# A nanobody against a Propionibacterium HTH-like domain

The nanobody covers a mostly helical surface of an HTH-like domain from Propionibacterium. Acidic side chains run along one helix, interspersed with a lysine and a few hydrophobic residues, and the end of another helix leads into a loop beside them. Every structure here is computed, and every judgment about binding is drawn from those models, with no measurement behind it.

Target sequence: MSVRYRCIHREEGNYPVRSMCRWAKVSKSGYYAWRNWSKSSIAERREDLTAIIVKFFDESEQTYGYRPYGYRRIHAELTRSGIKASRDMVRKIMAAEGLVA

Starting nanobody: QVQLQESGGGLVQAGGSLRLSCKASGITSNDYISTWYRQAPGKERELVALIYREHVIYTVDSVKGRFTISRDNVQNTVYLEMNNLKPEDTAVYYCNAYLNSDHGSYWGQGTQVTVSS

The predicted pose of the binder on its target:
């Protein structure tokens, strides 16, 4: 269910929400309830942080050695960029996303 | 094919303003991270500002209050509004888009900003 909602959310601005809900076989009210929860400051910060970690991980693979960074180096990159996250949070997110150095 | 086209650079006097644009083509989703970087001669590339969805995630301290990143998801265009420009802002400015859909990182060609005293 949340995978379908994330797909719809990703395409907001490109297609009408009601059409995407019909295509994904979810209710429009269910999508807006999910979106409202996902707009909470805690969930929103975690989703943004997850996307940024995945970006930095993928870019580390493309930069040197063809070996992606572990969570300590990703955390160092976030810190250099002024993005606040604990090292443990970075480790947990990378584990949840299957990002292995 | 994802392509990024930067525009809006140029020569400007200190205290002046510029707005950089980065138009993305070939994107089928608004689920991408937009970043402006800059590189002055002889220096390492510096991350200037980062926006994801409607959230400005980062703006480097040296430009806070002067530069604003924004994004138009209908036009797939990212902007960097630069006010009160200083000679130390002189650099080539690059836009970057990271697409979650293909895990791809895409770069524009860069646009020169030169701030004269």
């Amino acid at each position: 269910m949340s995978v379908r909602y994330r797909c719809i959310h990703r395409e907001e601005g490109n297609y009408p929400v009601r059409s995407m809900c019909r295509w994904a076989k979810v209710s429009k009210s269910g999508y807006y309830a999910w979106r409202n929860w996902s707009k909470s400051s805690i969930a929103e910060r975690r989703e943004d942080l997850t996307a940024i970690i995945v970006k930095f991980f993928d870019e580390s693979e493309q930069t040197y050695g063809y070996r992606p960074y572990g969570y300590r180096r990703i955390h160092a990159e976030l810190t250099r960029s002024g993005i606040k996250a604990s090292r443990d949070m970075v480790r947990k997110i990378m584990a949840a996303e299957g990002l292995v150095a | 094919q994802v392509q990024l086209q930067e525009s809006g650079g140029g020569l400007v006097q200190a205290g002046g303003s510029l707005r950089l644009s980065c138009k993305a083509s070939g994107i089928t989703s608004n689920d991408y991270i937009s970043t402006w970087y800059r590189q002055a001669p002889g220096k390492e590339r510096e991350l200037v500002a980062l926006i994801y969805r409607e959230h400005v995630i980062y703006t480097v301290d040296s430009v806070k209050g002067r530069f604003t990143i924004s994004r138009d998801n209908v036009q797939n265009t990212v902007y960097l509004e630069m006010n009160n420009l200083k000679p130390e802002d002189t650099a080539v400015y690059y836009c970057n888009a990271y697409l979650n859909s293909d895990h791809g990182s895409y770069w524009g060609q860069g646009t020169q900003v030169t701030v004269s005293s």

Residues are numbered sequentially along each chain, without an antibody numbering scheme. All substitutions are in the binder, and each candidate is built on the best design so far and compared with it.

At the start, the binder's CDR2 reaches from target E44, E47 and D48 across to target S81, G82 and I83. CDR1 rests on target A51, I52 and K55, while CDR3 meets target K55, D58 and E59.

## CDR1 and the middle of the helix

The first candidate, N30D, is predicted to be neutral. This CDR1 position makes no lasting contact with the target as either asparagine or aspartate, so the added negative charge has no evident partner. The starting design is retained.

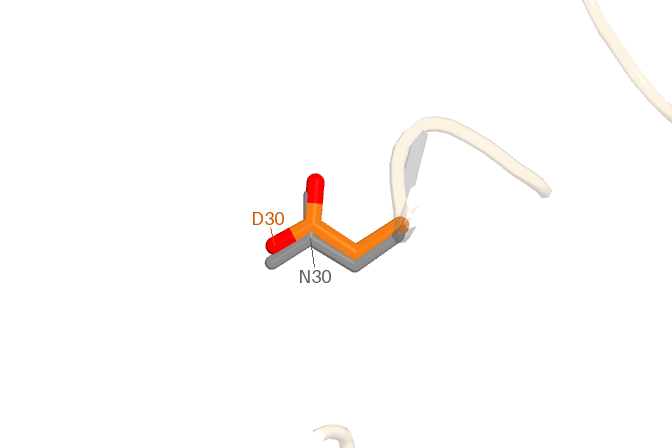
N30D, with the old binder laid onto the new pose, the old side chain in gray and the new one in orange; target residues are blue in these close-ups, but none is near enough to draw here. Dashes in these pictures mark polar contacts in a single prediction; the text counts only contacts that most of the models share.

Next door, S29H also leaves the prediction about where it was. Neither the small serine nor the larger histidine ring engages the target steadily, which suggests that this part of CDR1 lies outside the working interface. Serine stays.

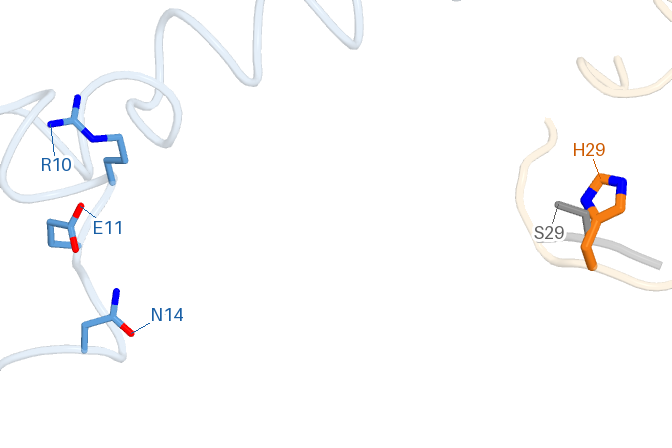
S29H, shown with target R10, E11 and N14.

I33D and Y58S together perform about as well as the starting design in silico. In CDR1, I33 lies against target A51, I52 and K55. Aspartate gives up the alanine, keeps the other neighbors and forms a salt bridge with the lysine. In CDR2, Y58 covers target S81, G82 and I83, whereas serine hydrogen-bonds to the backbone of target S81 and still touches target I83.

Elsewhere, binder H55 settles against target D48, binder I57 leaves target I52, and binder S105 loses its hydrogen bond to target E59. New polar contacts may offset lost packing, but the effects of the two substitutions cannot be separated. Neither is kept.

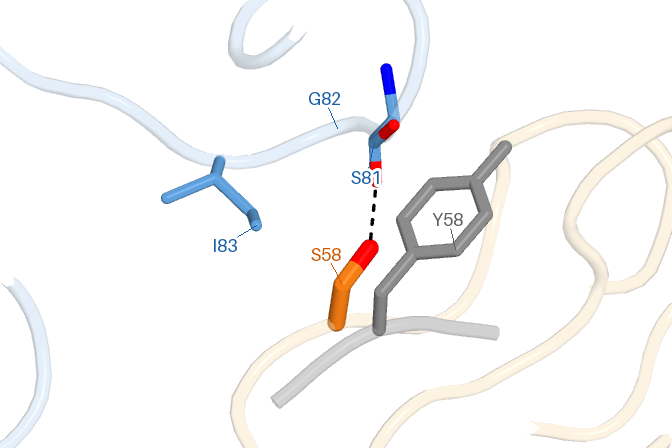
Y58S, shown with target S81, G82 and I83.

I33Y is predicted to be strongly deleterious and is discarded. The model no longer places the nanobody reliably, so no new contacts can be trusted. Isoleucine sits among target A51, I52 and K55, and a tyrosine ring is plausibly too large for that space. A size limit would also fit the tolerance of the smaller aspartate in the paired candidate.

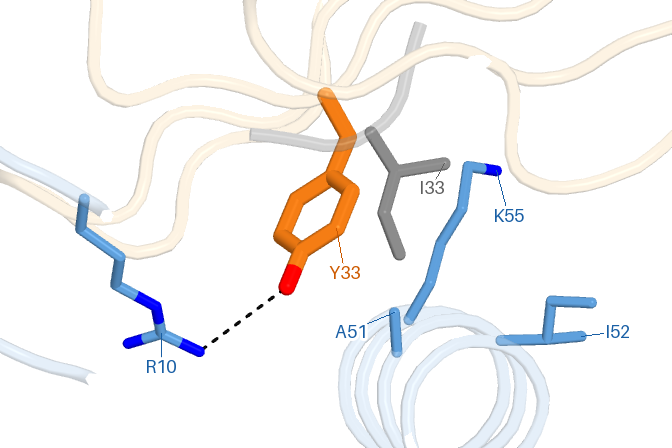
I33Y, shown with target R10, A51, I52 and K55.

## Around target A51, I52 and the neighboring loop

The CDR3 substitution N100L outperforms the starting design in silico. Asparagine only grazes target A51, while leucine packs against it, and binder H55 also gains packing on target D48. An alanine's methyl group offers an amide nothing to hydrogen-bond with, so a nonpolar side chain is probably the better cover. This candidate becomes the best design so far.

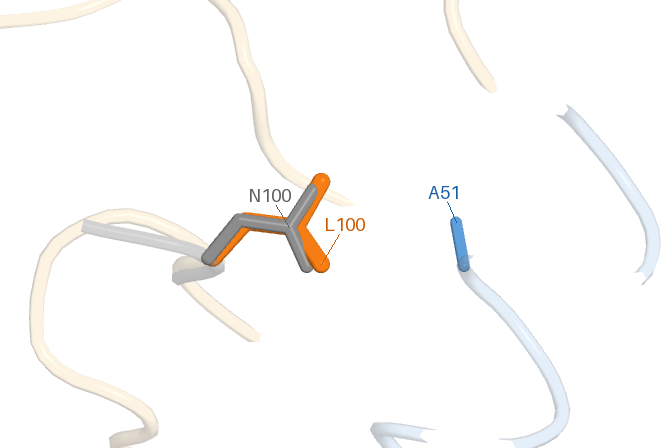
N100L, shown with target A51.

With Y52H in CDR2, the nanobody is about as likely to bind, by the model. Histidine preserves the tyrosine's packing on target D48 and A51 and adds a hydrogen bond to the aspartate. Binder L100 reaches target V54, but binder Y58 slips off target G82 and the hydrogen bond from binder S105 to target E59 disappears. One flat ring seems able to stand in for another here. Tyrosine is retained.

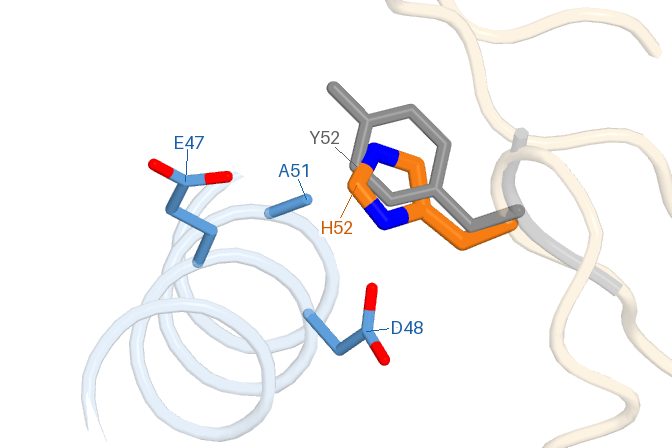
Y52H, shown with target E47, D48 and A51.

L50Y, also in CDR2, comes out behind in the prediction. Leucine contacts target I52, and tyrosine extends that contact to target I83, while binder V56 picks up target D48. However, binder I57 loses target D48 and binder N96 loses its hydrogen bond to target K55. The bulkier ring may displace its neighbors at a cost greater than the added packing repays. Leucine stays.

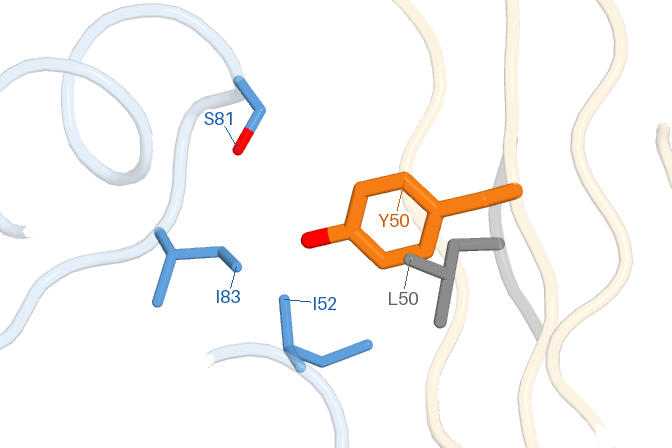
L50Y, shown with target I52, S81 and I83.

Y58E is predicted to stabilize the complex. In the best design so far, the CDR2 tyrosine lies over target S81 and G82 and hydrogen-bonds to the serine's backbone. Glutamate instead rests against target I83. Binder framework residue L47 now meets target F56 and S81, and binder V56 takes over from binder I57 on target D48.

The glutamate forms no salt bridge, so the gain may come from the way the surrounding surface settles. Simply removing the ring may not be enough, since serine here brought no gain, although it was tried only alongside I33D. Y58E is carried forward with N100L.

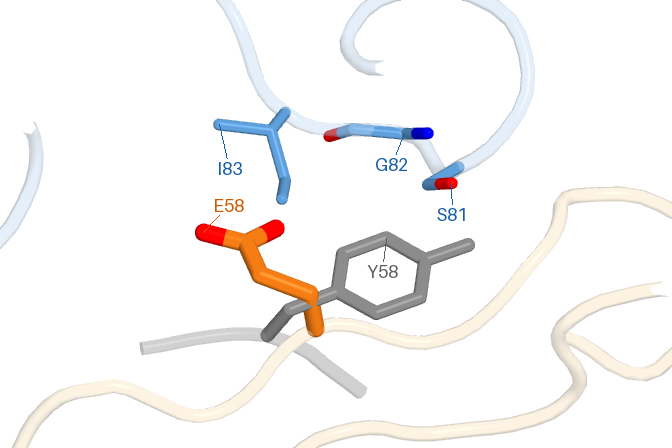
Y58E, shown with target S81, G82 and I83.

## Along the helix from target E44 to Q62

H55K in CDR2 makes no clear difference in silico. Histidine hydrogen-bonds to target E44 and D48, and lysine replaces those bonds with salt bridges. Binder I57 regains target D48 and I52, and the binder's own E44 pairs with target R80. Meanwhile, binder L47 loses target F56 and binder V56 loses target D48. A positive charge suits this acidic patch, but the gains and losses appear to cancel. The substitution is not adopted.

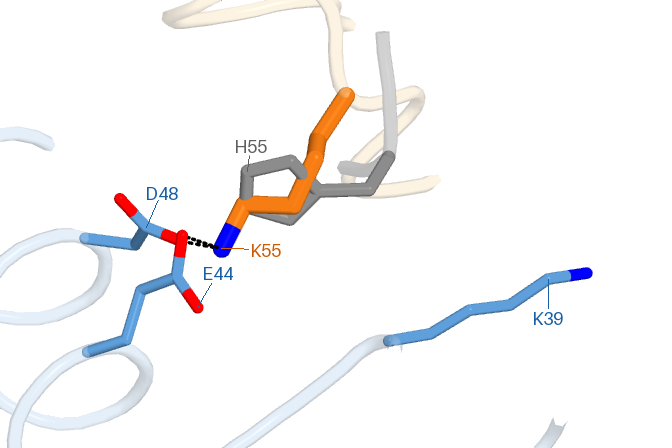
H55K, shown with target K39, E44 and D48.

The candidate carrying S105N in CDR3 underperforms in silico. Serine both packs against target E59 and hydrogen-bonds to it. Asparagine bonds to target E59 and Q62 but loses the packing, and binder Y37 gains a hydrogen bond to target E59. The contacts do not readily explain the decline, though hydrogen bonds that compete with water often add little. Serine stays.

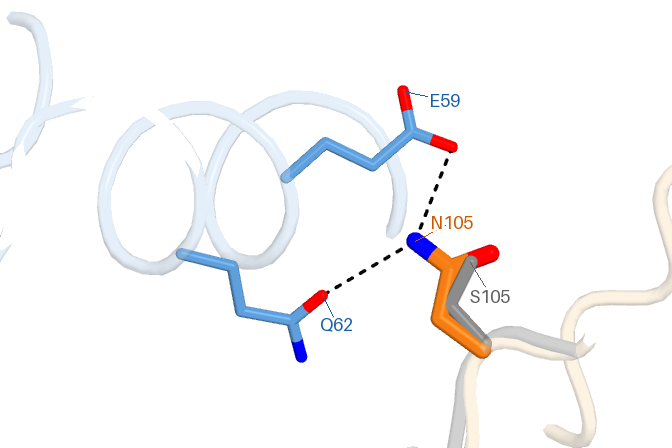
S105N, with the old binder laid onto the new pose, shown with target E59 and Q62.

Y98D makes the nanobody far less likely to bind, by the model, and is dropped. This CDR3 tyrosine spans target V54, K55 and D58 and hydrogen-bonds to the last of these. With aspartate, no dependable pose emerges. A likely reading is that the substitution removes a broad packing surface while bringing negative charge close to target D58 and E59.

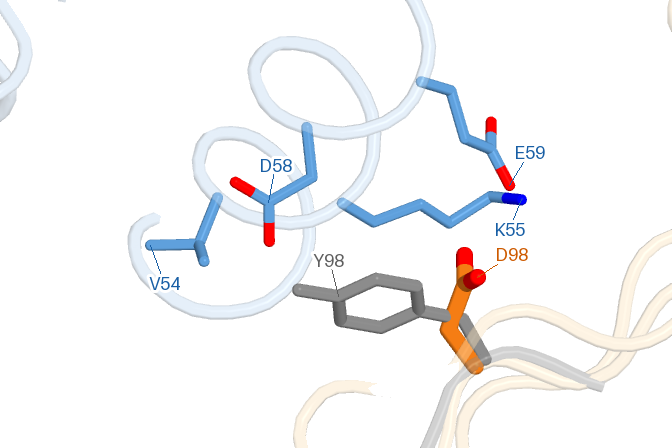
Y98D, with the variant laid onto the earlier design's pose, shown with target V54, K55, D58 and E59.

L100W is predicted to destabilize the complex. Tryptophan keeps the CDR3 leucine's contact with target A51 and adds target V54, so the contacts alone do not account for the result. Taken with the original asparagine, it suggests a preference for a hydrophobic side chain of moderate size. Leucine is retained.

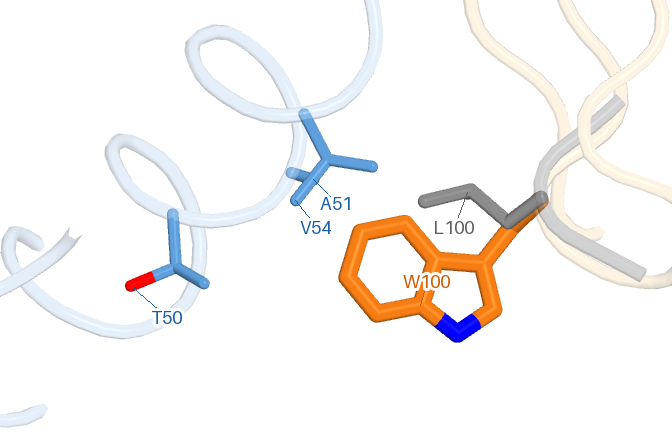
L100W, with the old binder laid onto the new pose, shown with target T50, A51 and V54.

The pair I57R and H103R comes out ahead in the prediction. In CDR3, the histidine's hydrogen bond to target D58 becomes an arginine salt bridge. In CDR2, position 57 has no persistent target contact immediately before or after the change. Binder V56 gains target I52 and I83, and binder R53 packs against target D48. Binder Y98 loses target V54, and binder S105 loses its packing on target E59.

The salt bridge is an appealing explanation, and extra positive charge may suit this acidic face generally, but neither substitution is tested alone. Both enter the best design so far.

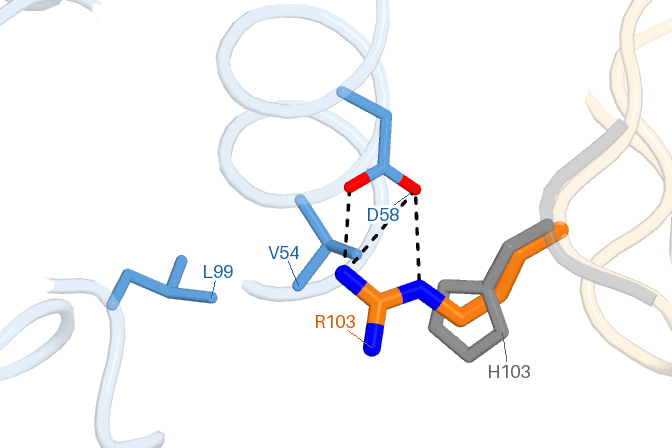
H103R, shown with target V54, D58 and L99.

## CDR2 around target D48, and the CDR1 edge

Y52I is predicted to be deleterious. The CDR2 tyrosine now covers target D48, A51 and I52, whereas isoleucine reaches only the aspartate. Binder R53, H55 and V56 lose packing on target D48, E44 and I52, respectively. New contacts from binder V60 to target S81 and from binder R103 to target V54 apparently do not compensate. Since histidine was tolerated earlier, a flat ring probably fits here better than a branched aliphatic group. Tyrosine stays.

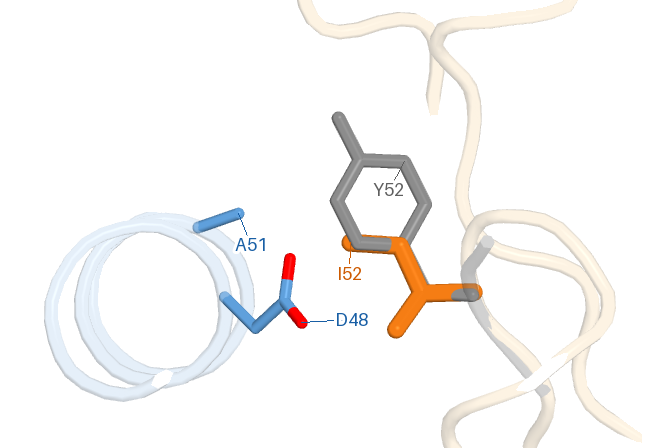
Y52I, with the old binder laid onto the new pose, shown with target D48 and A51.

V56L comes out level with the best design so far in the prediction. Valine at this CDR2 position touches target D48, I52 and I83. Leucine keeps all but target I83, and binder R53 loses its packing on target D48. The site seems to accept a slightly longer aliphatic chain without profiting from it, so valine remains.

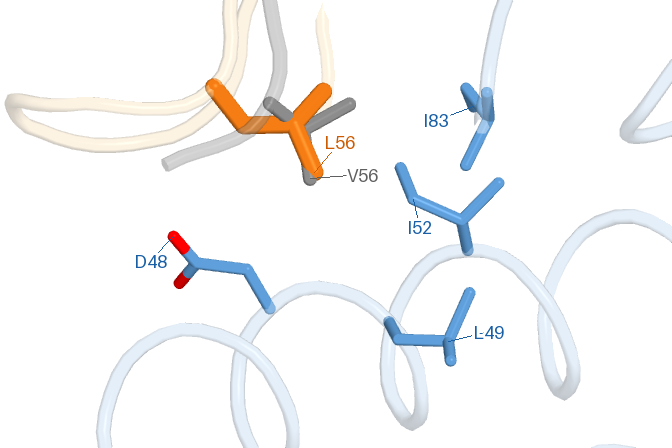
V56L, shown with target D48, L49, I52 and I83.

H55K, now made in the design carrying I57R and H103R, is predicted to be beneficial. Here histidine lies against target S41, E44, R45 and D48, with a backbone hydrogen bond to the aspartate. Lysine concentrates on target E44, packing against it and forming a salt bridge. Binder R103 gains target V54, while binder R53 loses packing on target D48 and binder V56 leaves target I83.

The same substitution was neutral earlier despite also pairing with target E44, so charge pairing cannot be the whole explanation. The arginines may have changed how CDR2 sits, and with it the value of a lysine. H55K is carried forward.

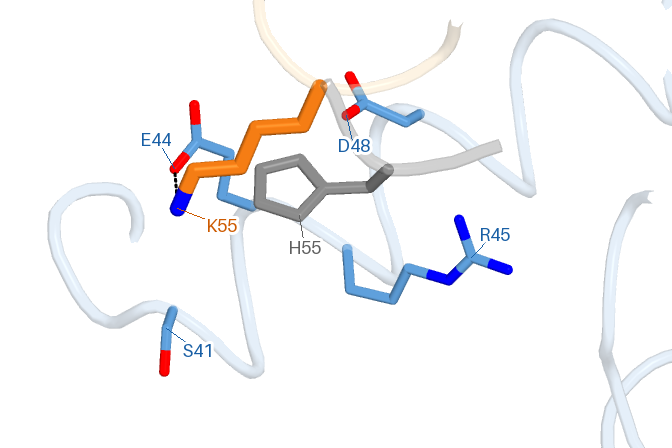
H55K, shown with target S41, E44, R45 and D48.

N30D, repeated in this newer background, is again predicted to be neutral. Neither side chain holds a contact with the target, so the changes in the other loops do not seem to have drawn this part of CDR1 into the interface. Asparagine stays.

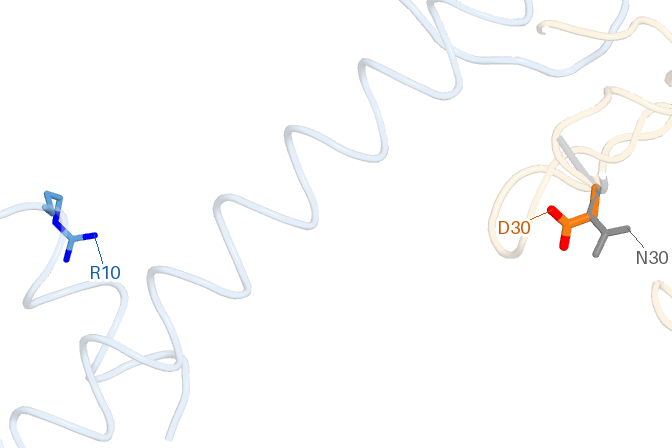
N30D, shown with target R10.

Combining L50F and V56K in CDR2 gives a candidate that underperforms by a wide margin in silico. Leucine packs against target I52 and F56, and phenylalanine trades the latter for target I83. Valine rests on target D48 and I52, whereas lysine finds no steady partner. Hydrogen bonds from binder T35 to target K55 and from binder Y37 to target E59 vanish, and binder E58 leaves target I83, although binder R103 gains packing on target D58.

A ring at position 50 may disturb its neighbors, as suspected for L50Y, and the lysine may leave a hydrophobic patch less well covered. The share due to each is unknown, and neither is kept.

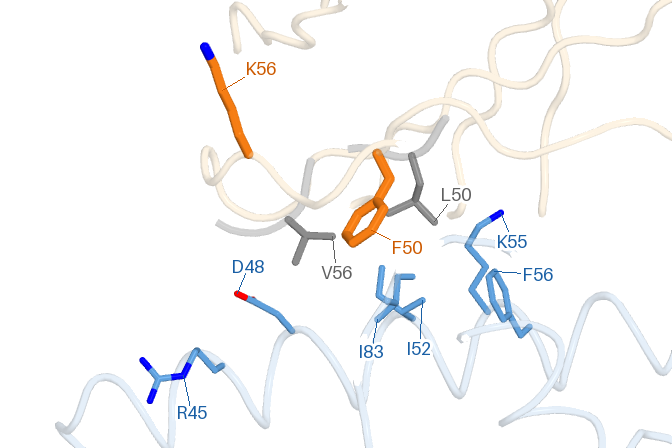
L50F and V56K, shown with target R45, D48, I52, K55, F56 and I83.

## The interface as a whole

The best design overall carries H55K, I57R, Y58E, N100L and H103R. It far outperforms the starting nanobody in silico, and its interface is modelled with confidence.

Final nanobody: QVQLQESGGGLVQAGGSLRLSCKASGITSNDYISTWYRQAPGKERELVALIYREKVRETVDSVKGRFTISRDNVQNTVYLEMNNLKPEDTAVYYCNAYLLSDRGSYWGQGTQVTVSS

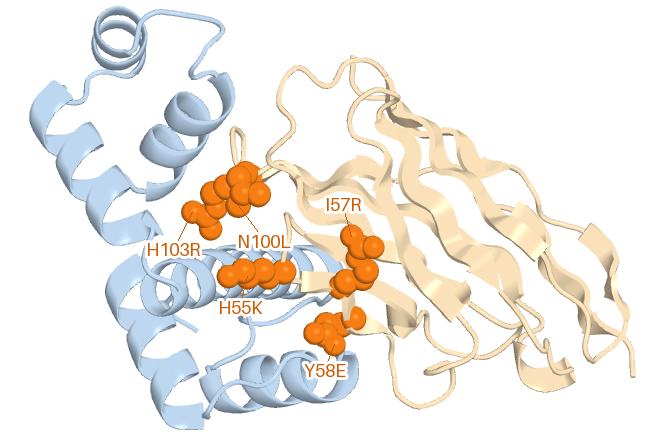
The whole final complex, with the target in pale blue, the binder in pale orange and the side chains that differ from the start as orange spheres.

The predictions favor moderately sized aliphatic side chains over the hydrophobic center formed by target A51, I52 and F56. Binder I33, L47, L50, V56 and L100 supply them. Rings are favored on either side, with tyrosine or histidine at binder position 52, over target D48 and A51, and tyrosine at position 98, across target V54, K55 and D58. At the loop containing target G82 and I83, glutamate is preferred to tyrosine at binder position 58.

Around this center, the favored design meets the target's acids with positive charges. Binder K55 pairs with target E44, binder R53 with target E47 and D48, and binder R103 with target D58. The lysine's predicted benefit depends on its background, and that of R103 is seen only together with R57. The target's own K55 forms hydrogen bonds with binder T35, Y37 and N96, while target E59 bonds to binder Y37 and the small S105.

The predictions argue against large aromatic side chains at binder positions 33, 50 and 100, isoleucine at 52, aspartate at 98, asparagine at 105, and the combination of phenylalanine at 50 with lysine at 56. The substitutions tried at 29 and 30 offer no gain. On this surface, the model favors a close fit with complementary charges around it, and a larger side chain that merely reaches more of the target is often predicted to do worse.